# Shaping a nanobody against a WYL domain-containing protein

A protein surface made of strands and loops poses a mixed chemical problem. Its nonpolar side chains favor burial, whereas its charges and exposed backbone need polar partners to replace the water they lose. The surface studied here belonged to a WYL domain-containing protein from Kiritimatiellota, and the binder was a 120-residue nanobody. All structures and binding outcomes below were predicted computationally, and none was measured.

Target sequence: MIEQMLRQAVLGKNLIEFDYQGGTKVVEPHMVAHNMQGHILLSAWFVRGDRKFNEEGWQEYMLAGISKLKILPETFPKARFGYNPMDDRKYANIQFCL

Starting nanobody: QVKLQQSGGGLVQPGGSLRLSCAASESISGFYFMGWYRQAPGNQRELVATINSRGYIFYADSVKGRFTISRDNAKNTVYLQMNNLEPGDTAVYYCNLRVLTRGYRLIDYWGQGTQVTVSS

Residues are numbered sequentially along each chain, not by an antibody scheme. Mutations always refer to the nanobody, whose binding loops are CDR1, CDR2 and CDR3. Each candidate was compared with its parent, the best design up to that point. The first parent was the starting nanobody, which had no reliable placement on the target.

## F31Y + N52M + Y56S + L106Y

When F31Y + N52M + Y56S + L106Y was introduced, predicted binding declined. Across all three loops, the mutations added hydroxyl groups, replaced an amide with a thioether and removed a ring. Neither parent nor candidate docked convincingly, so contacts could not explain the decline.

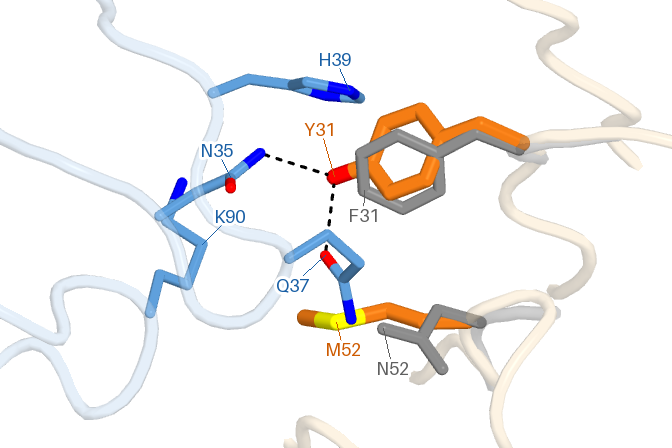
F31Y and N52M near target N35, Q37, H39 and K90, with the parent laid onto the candidate's pose (old side chains gray, new ones orange, target residues blue). Throughout, dashed lines are the polar contacts of just the one model drawn; the description keeps to bonds found in a majority of the models.

## R105G

Once R105G was introduced, the nanobody became a weaker binder in the model. Glycine removed a positive charge from CDR3 and allowed more backbone freedom, but the binding geometry remained unresolved.

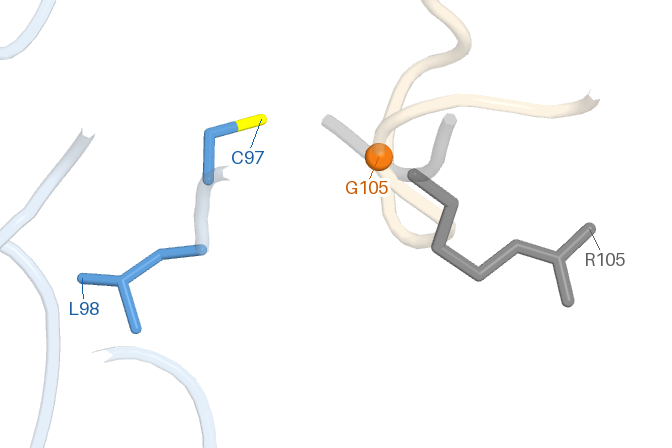
R105G beside target C97 and L98.

## F31Y + F33T + Y56S + R98Y

Following F31Y + F33T + Y56S + R98Y, the nanobody was predicted to bind more weakly. Rings in CDR1 and CDR2 gave way to small alcohols, while CDR3 traded a charge for a ring. No dependable interface emerged.

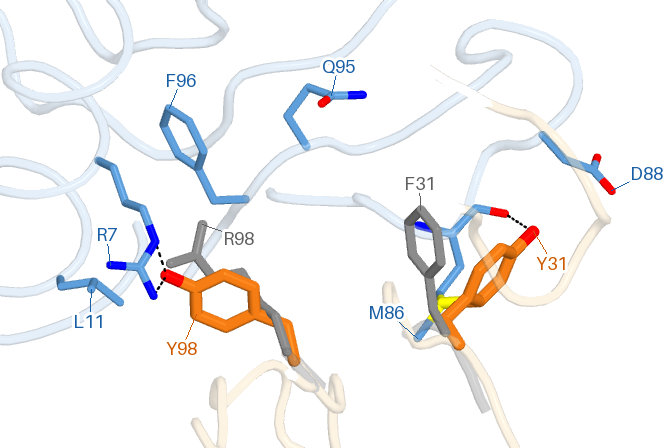
F31Y and R98Y with target R7, L11, M86, D88, Q95 and F96, the parent superposed on the candidate's pose.

## R54L + T101S

R54L + T101S made the nanobody adhere less tightly in the prediction. CDR2 lost a charge and CDR3 a methyl group, and the nanobody's position stayed uncertain.

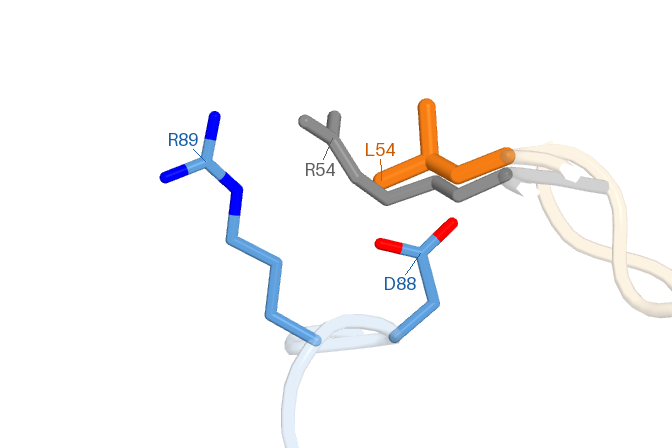
R54L beside target D88 and R89.

## L100Q + L106F

With L100Q + L106F, computed binding declined. One CDR3 leucine became polar and the other aromatic, but there were no trustworthy contacts to interpret.

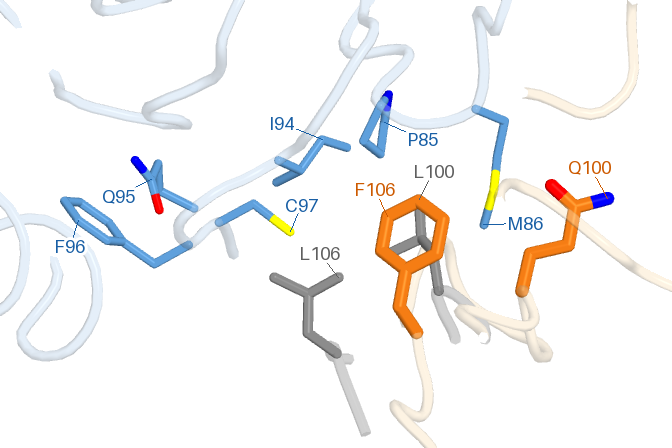
L106F and L100Q near target P85, M86 and I94 to C97.

## R98K

Once R98K was made, the expected affinity fell. This CDR3 mutation kept the positive charge while replacing a broad guanidinium group with a compact amine. The complex remained poorly defined.

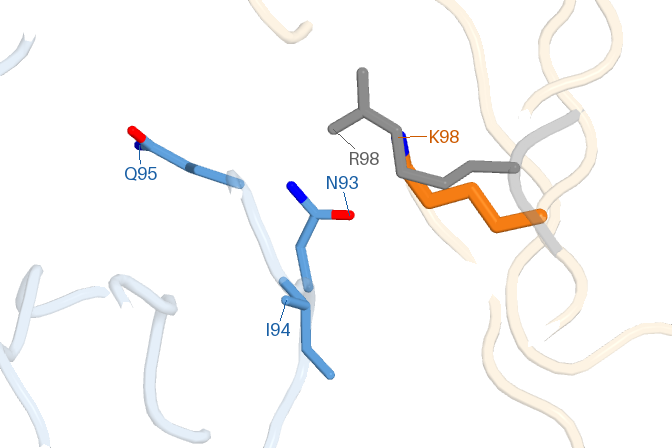
R98K beside target N93, I94 and Q95.

## R54T + F58Y

Following R54T + F58Y, modelled binding was weaker. Both mutations placed hydroxyl groups in CDR2, one at the expense of a charge, without settling the nanobody on the target.

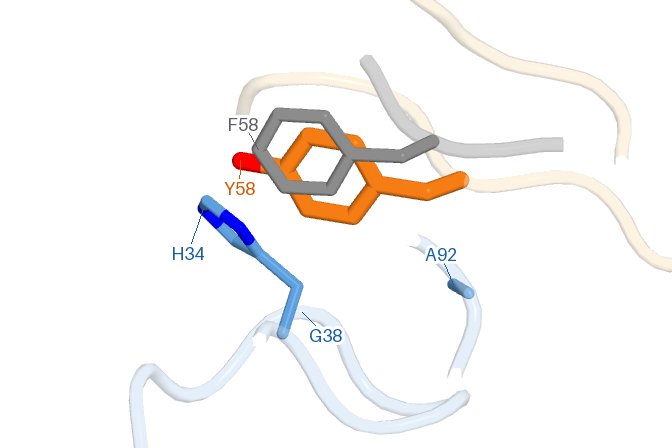
F58Y beside target H34, G38 and A92.

## R98M + L106V

R98M + L106V loosened the predicted hold on the target. Neutralizing one CDR3 side chain and shortening another still gave no credible binding mode. The starting nanobody remained the parent.

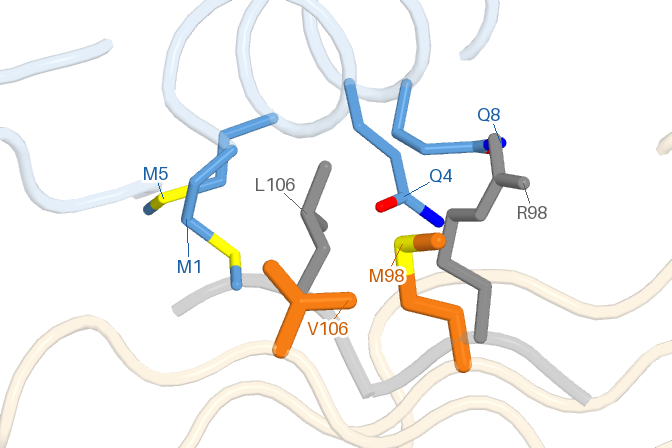
L106V and R98M with target M1, Q4, M5 and Q8, the parent superposed on the candidate's pose.

## Y56F + F58L + L100W + R105G

When Y56F + F58L + L100W + R105G was introduced, predicted binding improved, and a defined interface appeared where the parent had none. In CDR2, F56 rested against target M36 and A92, and L58 against target H34. In CDR3, W100 lay on target P85, M86 and L98 and formed a hydrogen bond with the L98 backbone. G105 only grazed target L98.

Tryptophan plausibly suited this patch because its indole combines a broad nonpolar face with a hydrogen-bond donor. No single mutation could be credited, however, and R105G alone had been unfavorable. All four were carried forward in the new parent.

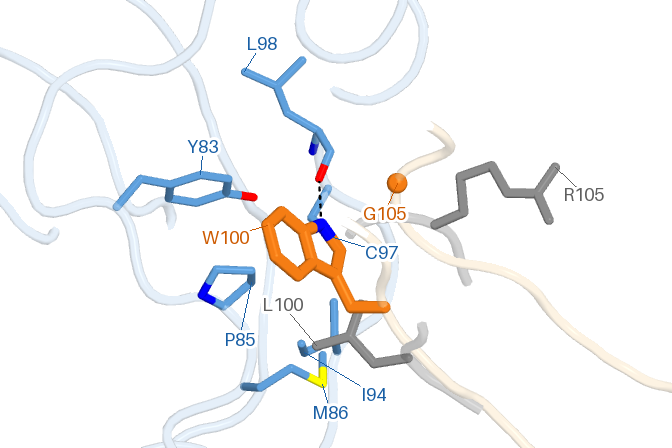
L100W and R105G among target Y83, P85, M86, I94, C97 and L98.

## F56Y

Once F56Y was introduced, the nanobody was neither a tighter nor a weaker binder in the model. Tyrosine kept the CDR2 contact with target M36 but lost the one with A92. Its hydroxyl brought no evident benefit, and F56 was retained.

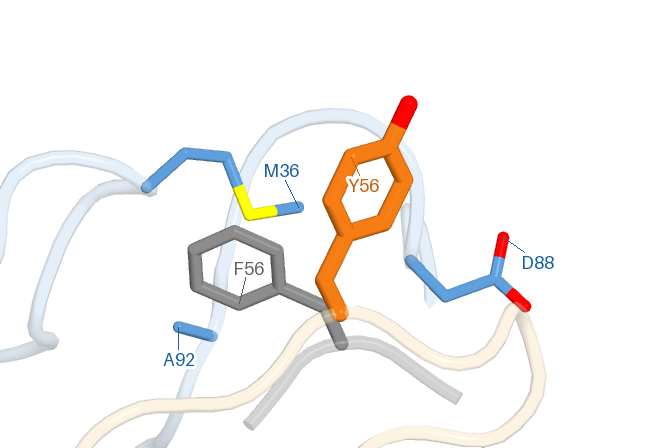
F56Y beside target M36, D88 and A92.

## S53G

Following S53G, the nanobody was expected to bind more weakly. In the parent, this CDR2 serine formed a hydrogen bond with target D88, whereas the candidate could no longer be placed reliably. Losing the hydroxyl probably removed an anchor, although a more flexible loop may also have contributed.

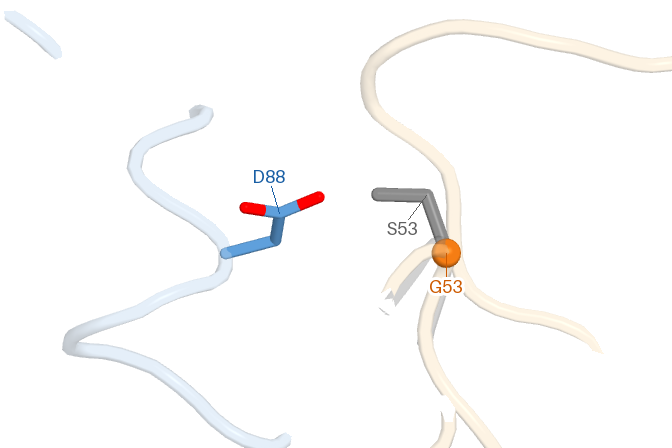
S53G beside target D88.

## F56M

F56M left the predicted grip about as it was. Like tyrosine, methionine preserved contact with target M36 and gave up A92. Position 56 thus appeared to accept different large, mostly nonpolar side chains, with or without a ring. The parent was kept.

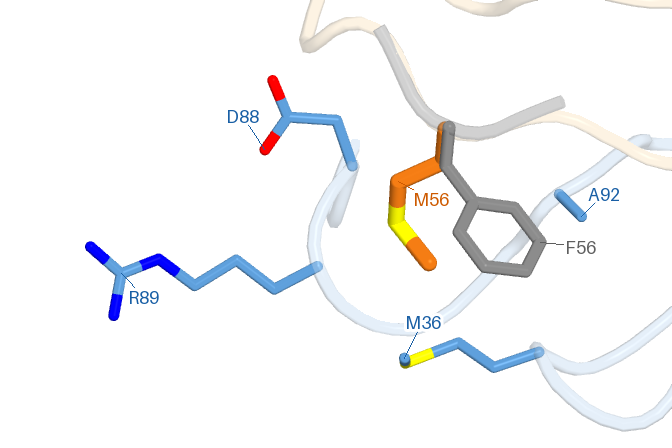
F56M near target M36, D88, R89 and A92.

## M34R

When M34R was introduced, computed binding held steady. Neither methionine nor arginine at this CDR1 position touched the target consistently, which may explain why the added charge mattered little. The parent was unchanged.

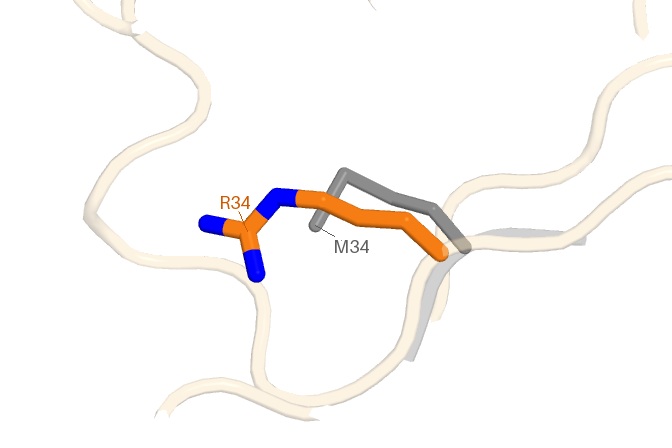
M34R, with no target residue close enough to be drawn.

## M34R + R98K

Once M34R + R98K was introduced, the nanobody became a much tighter binder in the prediction. R34 again stayed clear of the target. The parent's R98 had formed a hydrogen bond with the backbone of target I94, whereas K98 merely brushed N93 and I94. Elsewhere, nanobody L58 gained contact with target G38.

These contacts did not readily explain so large a gain. Since M34R alone had been neutral, lysine was the likelier cause, perhaps because it fitted more easily beside the target strand, though the two may have cooperated. R98K had been unfavorable in the starting nanobody, so its value evidently depended on context. Both mutations entered the parent.

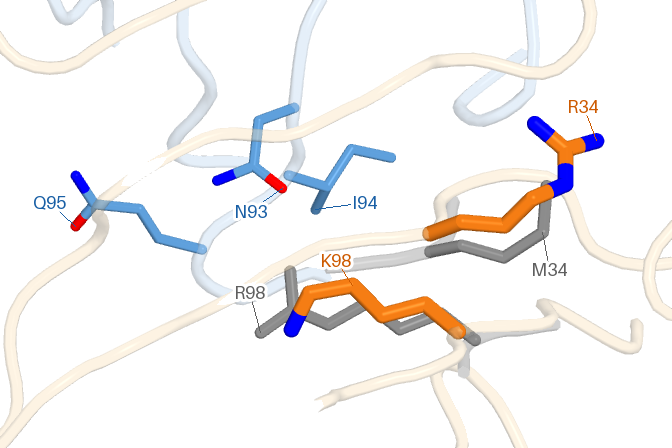
R98K and M34R, shown with target N93, I94 and Q95.

## N52D + K98N

Following N52D + K98N, predicted binding was far weaker. In CDR2, N52 had formed hydrogen bonds with the backbone of target D88 and Y91 and leaned on A92, while K98 had lightly touched N93 and I94. The candidate had no dependable placement.

Aspartate lacks the amide donor of asparagine and would bring a negative charge near target D88. That offered a plausible explanation, but the simultaneous loss of lysine prevented a firm attribution.

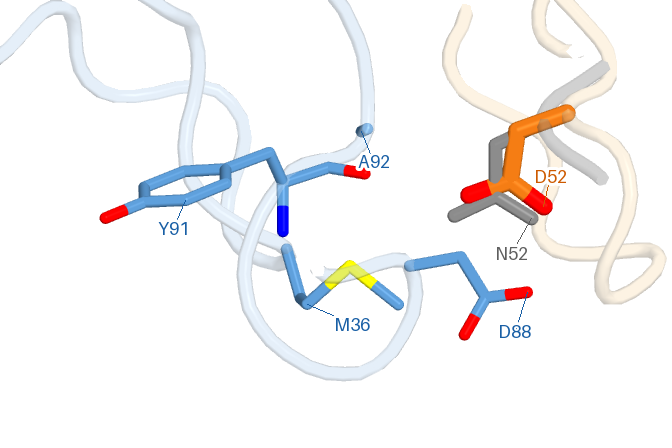
N52D near target M36, D88, Y91 and A92, with the candidate laid onto the parent's pose.

## F33W + K98Q

F33W + K98Q made the nanobody adhere far less tightly in the model. In CDR1, F33 had covered target A92, N93 and I94. Tryptophan kept those contacts, reached M86 and formed hydrogen bonds with the backbone of Y91 and A92. Q98 replaced the light touch of lysine with a hydrogen bond to the target I94 backbone.

The added contacts could not account for the loss. Crowding by the indole or removal of the positive charge might have been responsible, and the two were not separated.

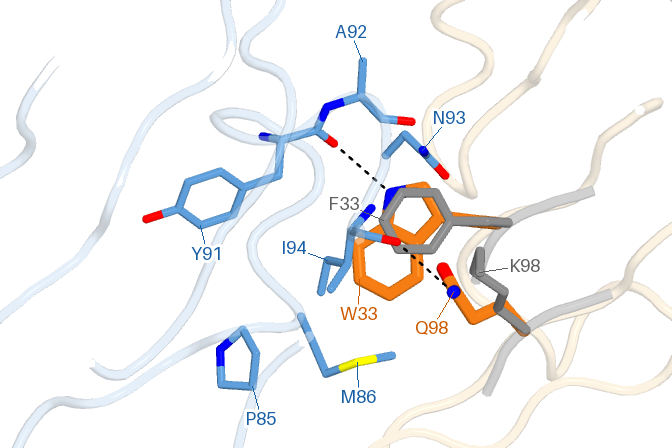
F33W and K98Q near target P85, M86 and Y91 to I94.

## L106I

With L106I, modelled binding declined. The CDR3 leucine had rested on target I94, and isoleucine kept that contact while also reaching C97. The contacts gave no reason for the decline, although branching nearer the backbone may have constrained the loop.

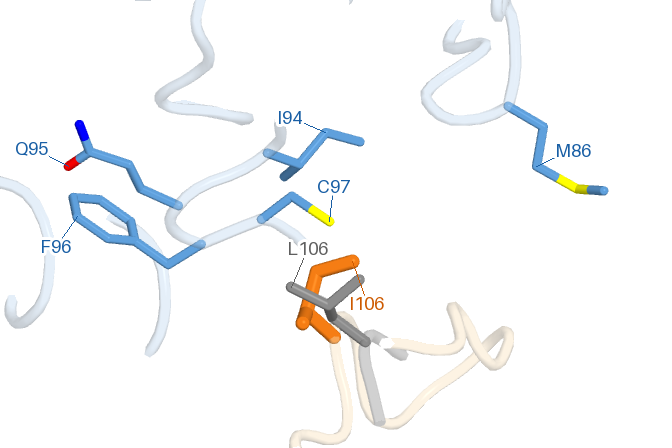
L106I near target M86 and I94 to C97.

## Y32N

Once Y32N was introduced, the nanobody was predicted to be a much tighter binder. The CDR1 tyrosine had pressed against target M86, which asparagine scarcely reached, and nanobody L58 lost its contact with target G38. The gain therefore did not arise from visible new packing. A smaller polar residue may have relieved crowding near M86, where nanobody W100 also sat, or favored a better loop shape. This candidate became the parent.

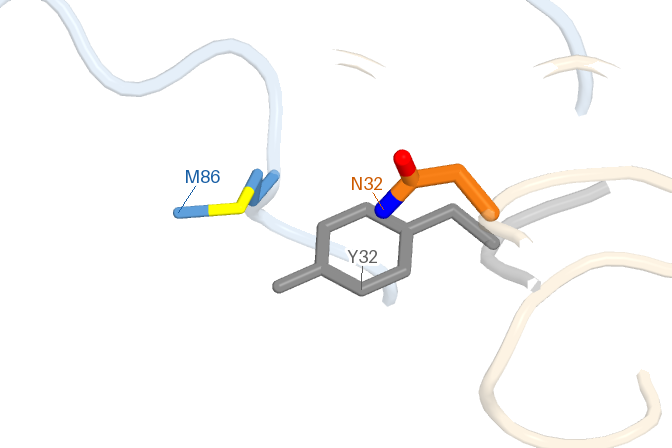
Y32N beside target M86.

## K98H

Following K98H, computed binding was far weaker. Lysine had skimmed target N93, I94 and Q95, and histidine skimmed only N93 and I94. Elsewhere, nanobody framework residue Y37 gained a hydrogen bond to target N93, L58 regained target G38, and W100 reached target C97, yet these additions did not compensate.

Because this mutation stood alone, it showed that position 98 mattered despite its slight contact. Histidine is shorter, stiffer and mostly neutral, so the flexible, charged lysine probably fitted better. Charge alone was unlikely to suffice, given the earlier result with arginine.

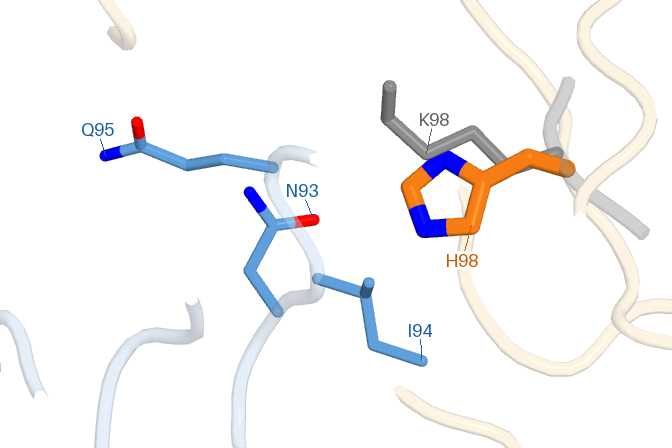
K98H beside target N93, I94 and Q95.

## The resulting design

The best design was the Y32N candidate, which differed from the start by Y32N + M34R + Y56F + F58L + R98K + L100W + R105G. Its predicted binding was far better than that of the starting nanobody, and its interface was modelled with confidence.

Final nanobody: QVKLQQSGGGLVQPGGSLRLSCAASESISGFNFRGWYRQAPGNQRELVATINSRGFILYADSVKGRFTISRDNAKNTVYLQMNNLEPGDTAVYYCNLKVWTRGYGLIDYWGQGTQVTVSS

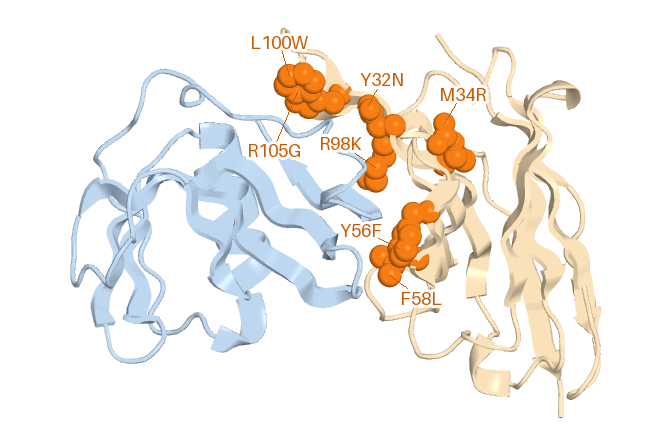
The final complex, with the target pale blue, the nanobody pale orange and side chains that differ from the start as orange spheres.

## What the target asks of a binder

The predictions favored nonpolar cover for the target's strands and neighboring loops. Nanobody F33 lay across target A92, N93 and I94, with T50 on N93 and L106 on I94. Nanobody F56 and L58 shared target A92 and reached M36 and H34, respectively. Position 56 also tolerated tyrosine and methionine. Nanobody W100 combined packing on target P85 and M86 with a hydrogen bond to the L98 backbone, although its contribution was never isolated.

Around target D88, the predictions favored the polar contacts of CDR2. The N52 amide bonded to the backbone of target D88 and Y91, and the small S53 side chain sat against D88. Nanobody R54 bonded to D88 through its own backbone and lay against D88 and R89, despite sharing the charge of the latter.

At the margins, the preferred residues were a small, polar asparagine at nanobody position 32 and, once the interface had formed, lysine at 98. The predictions argued against tyrosine at 32, glycine at 53, histidine at 98 and isoleucine at 106, and against the pairs N52D + K98N and F33W + K98Q. Above all, they gave no reason to pursue contacts for their own sake, since several candidates gained contacts while losing predicted affinity.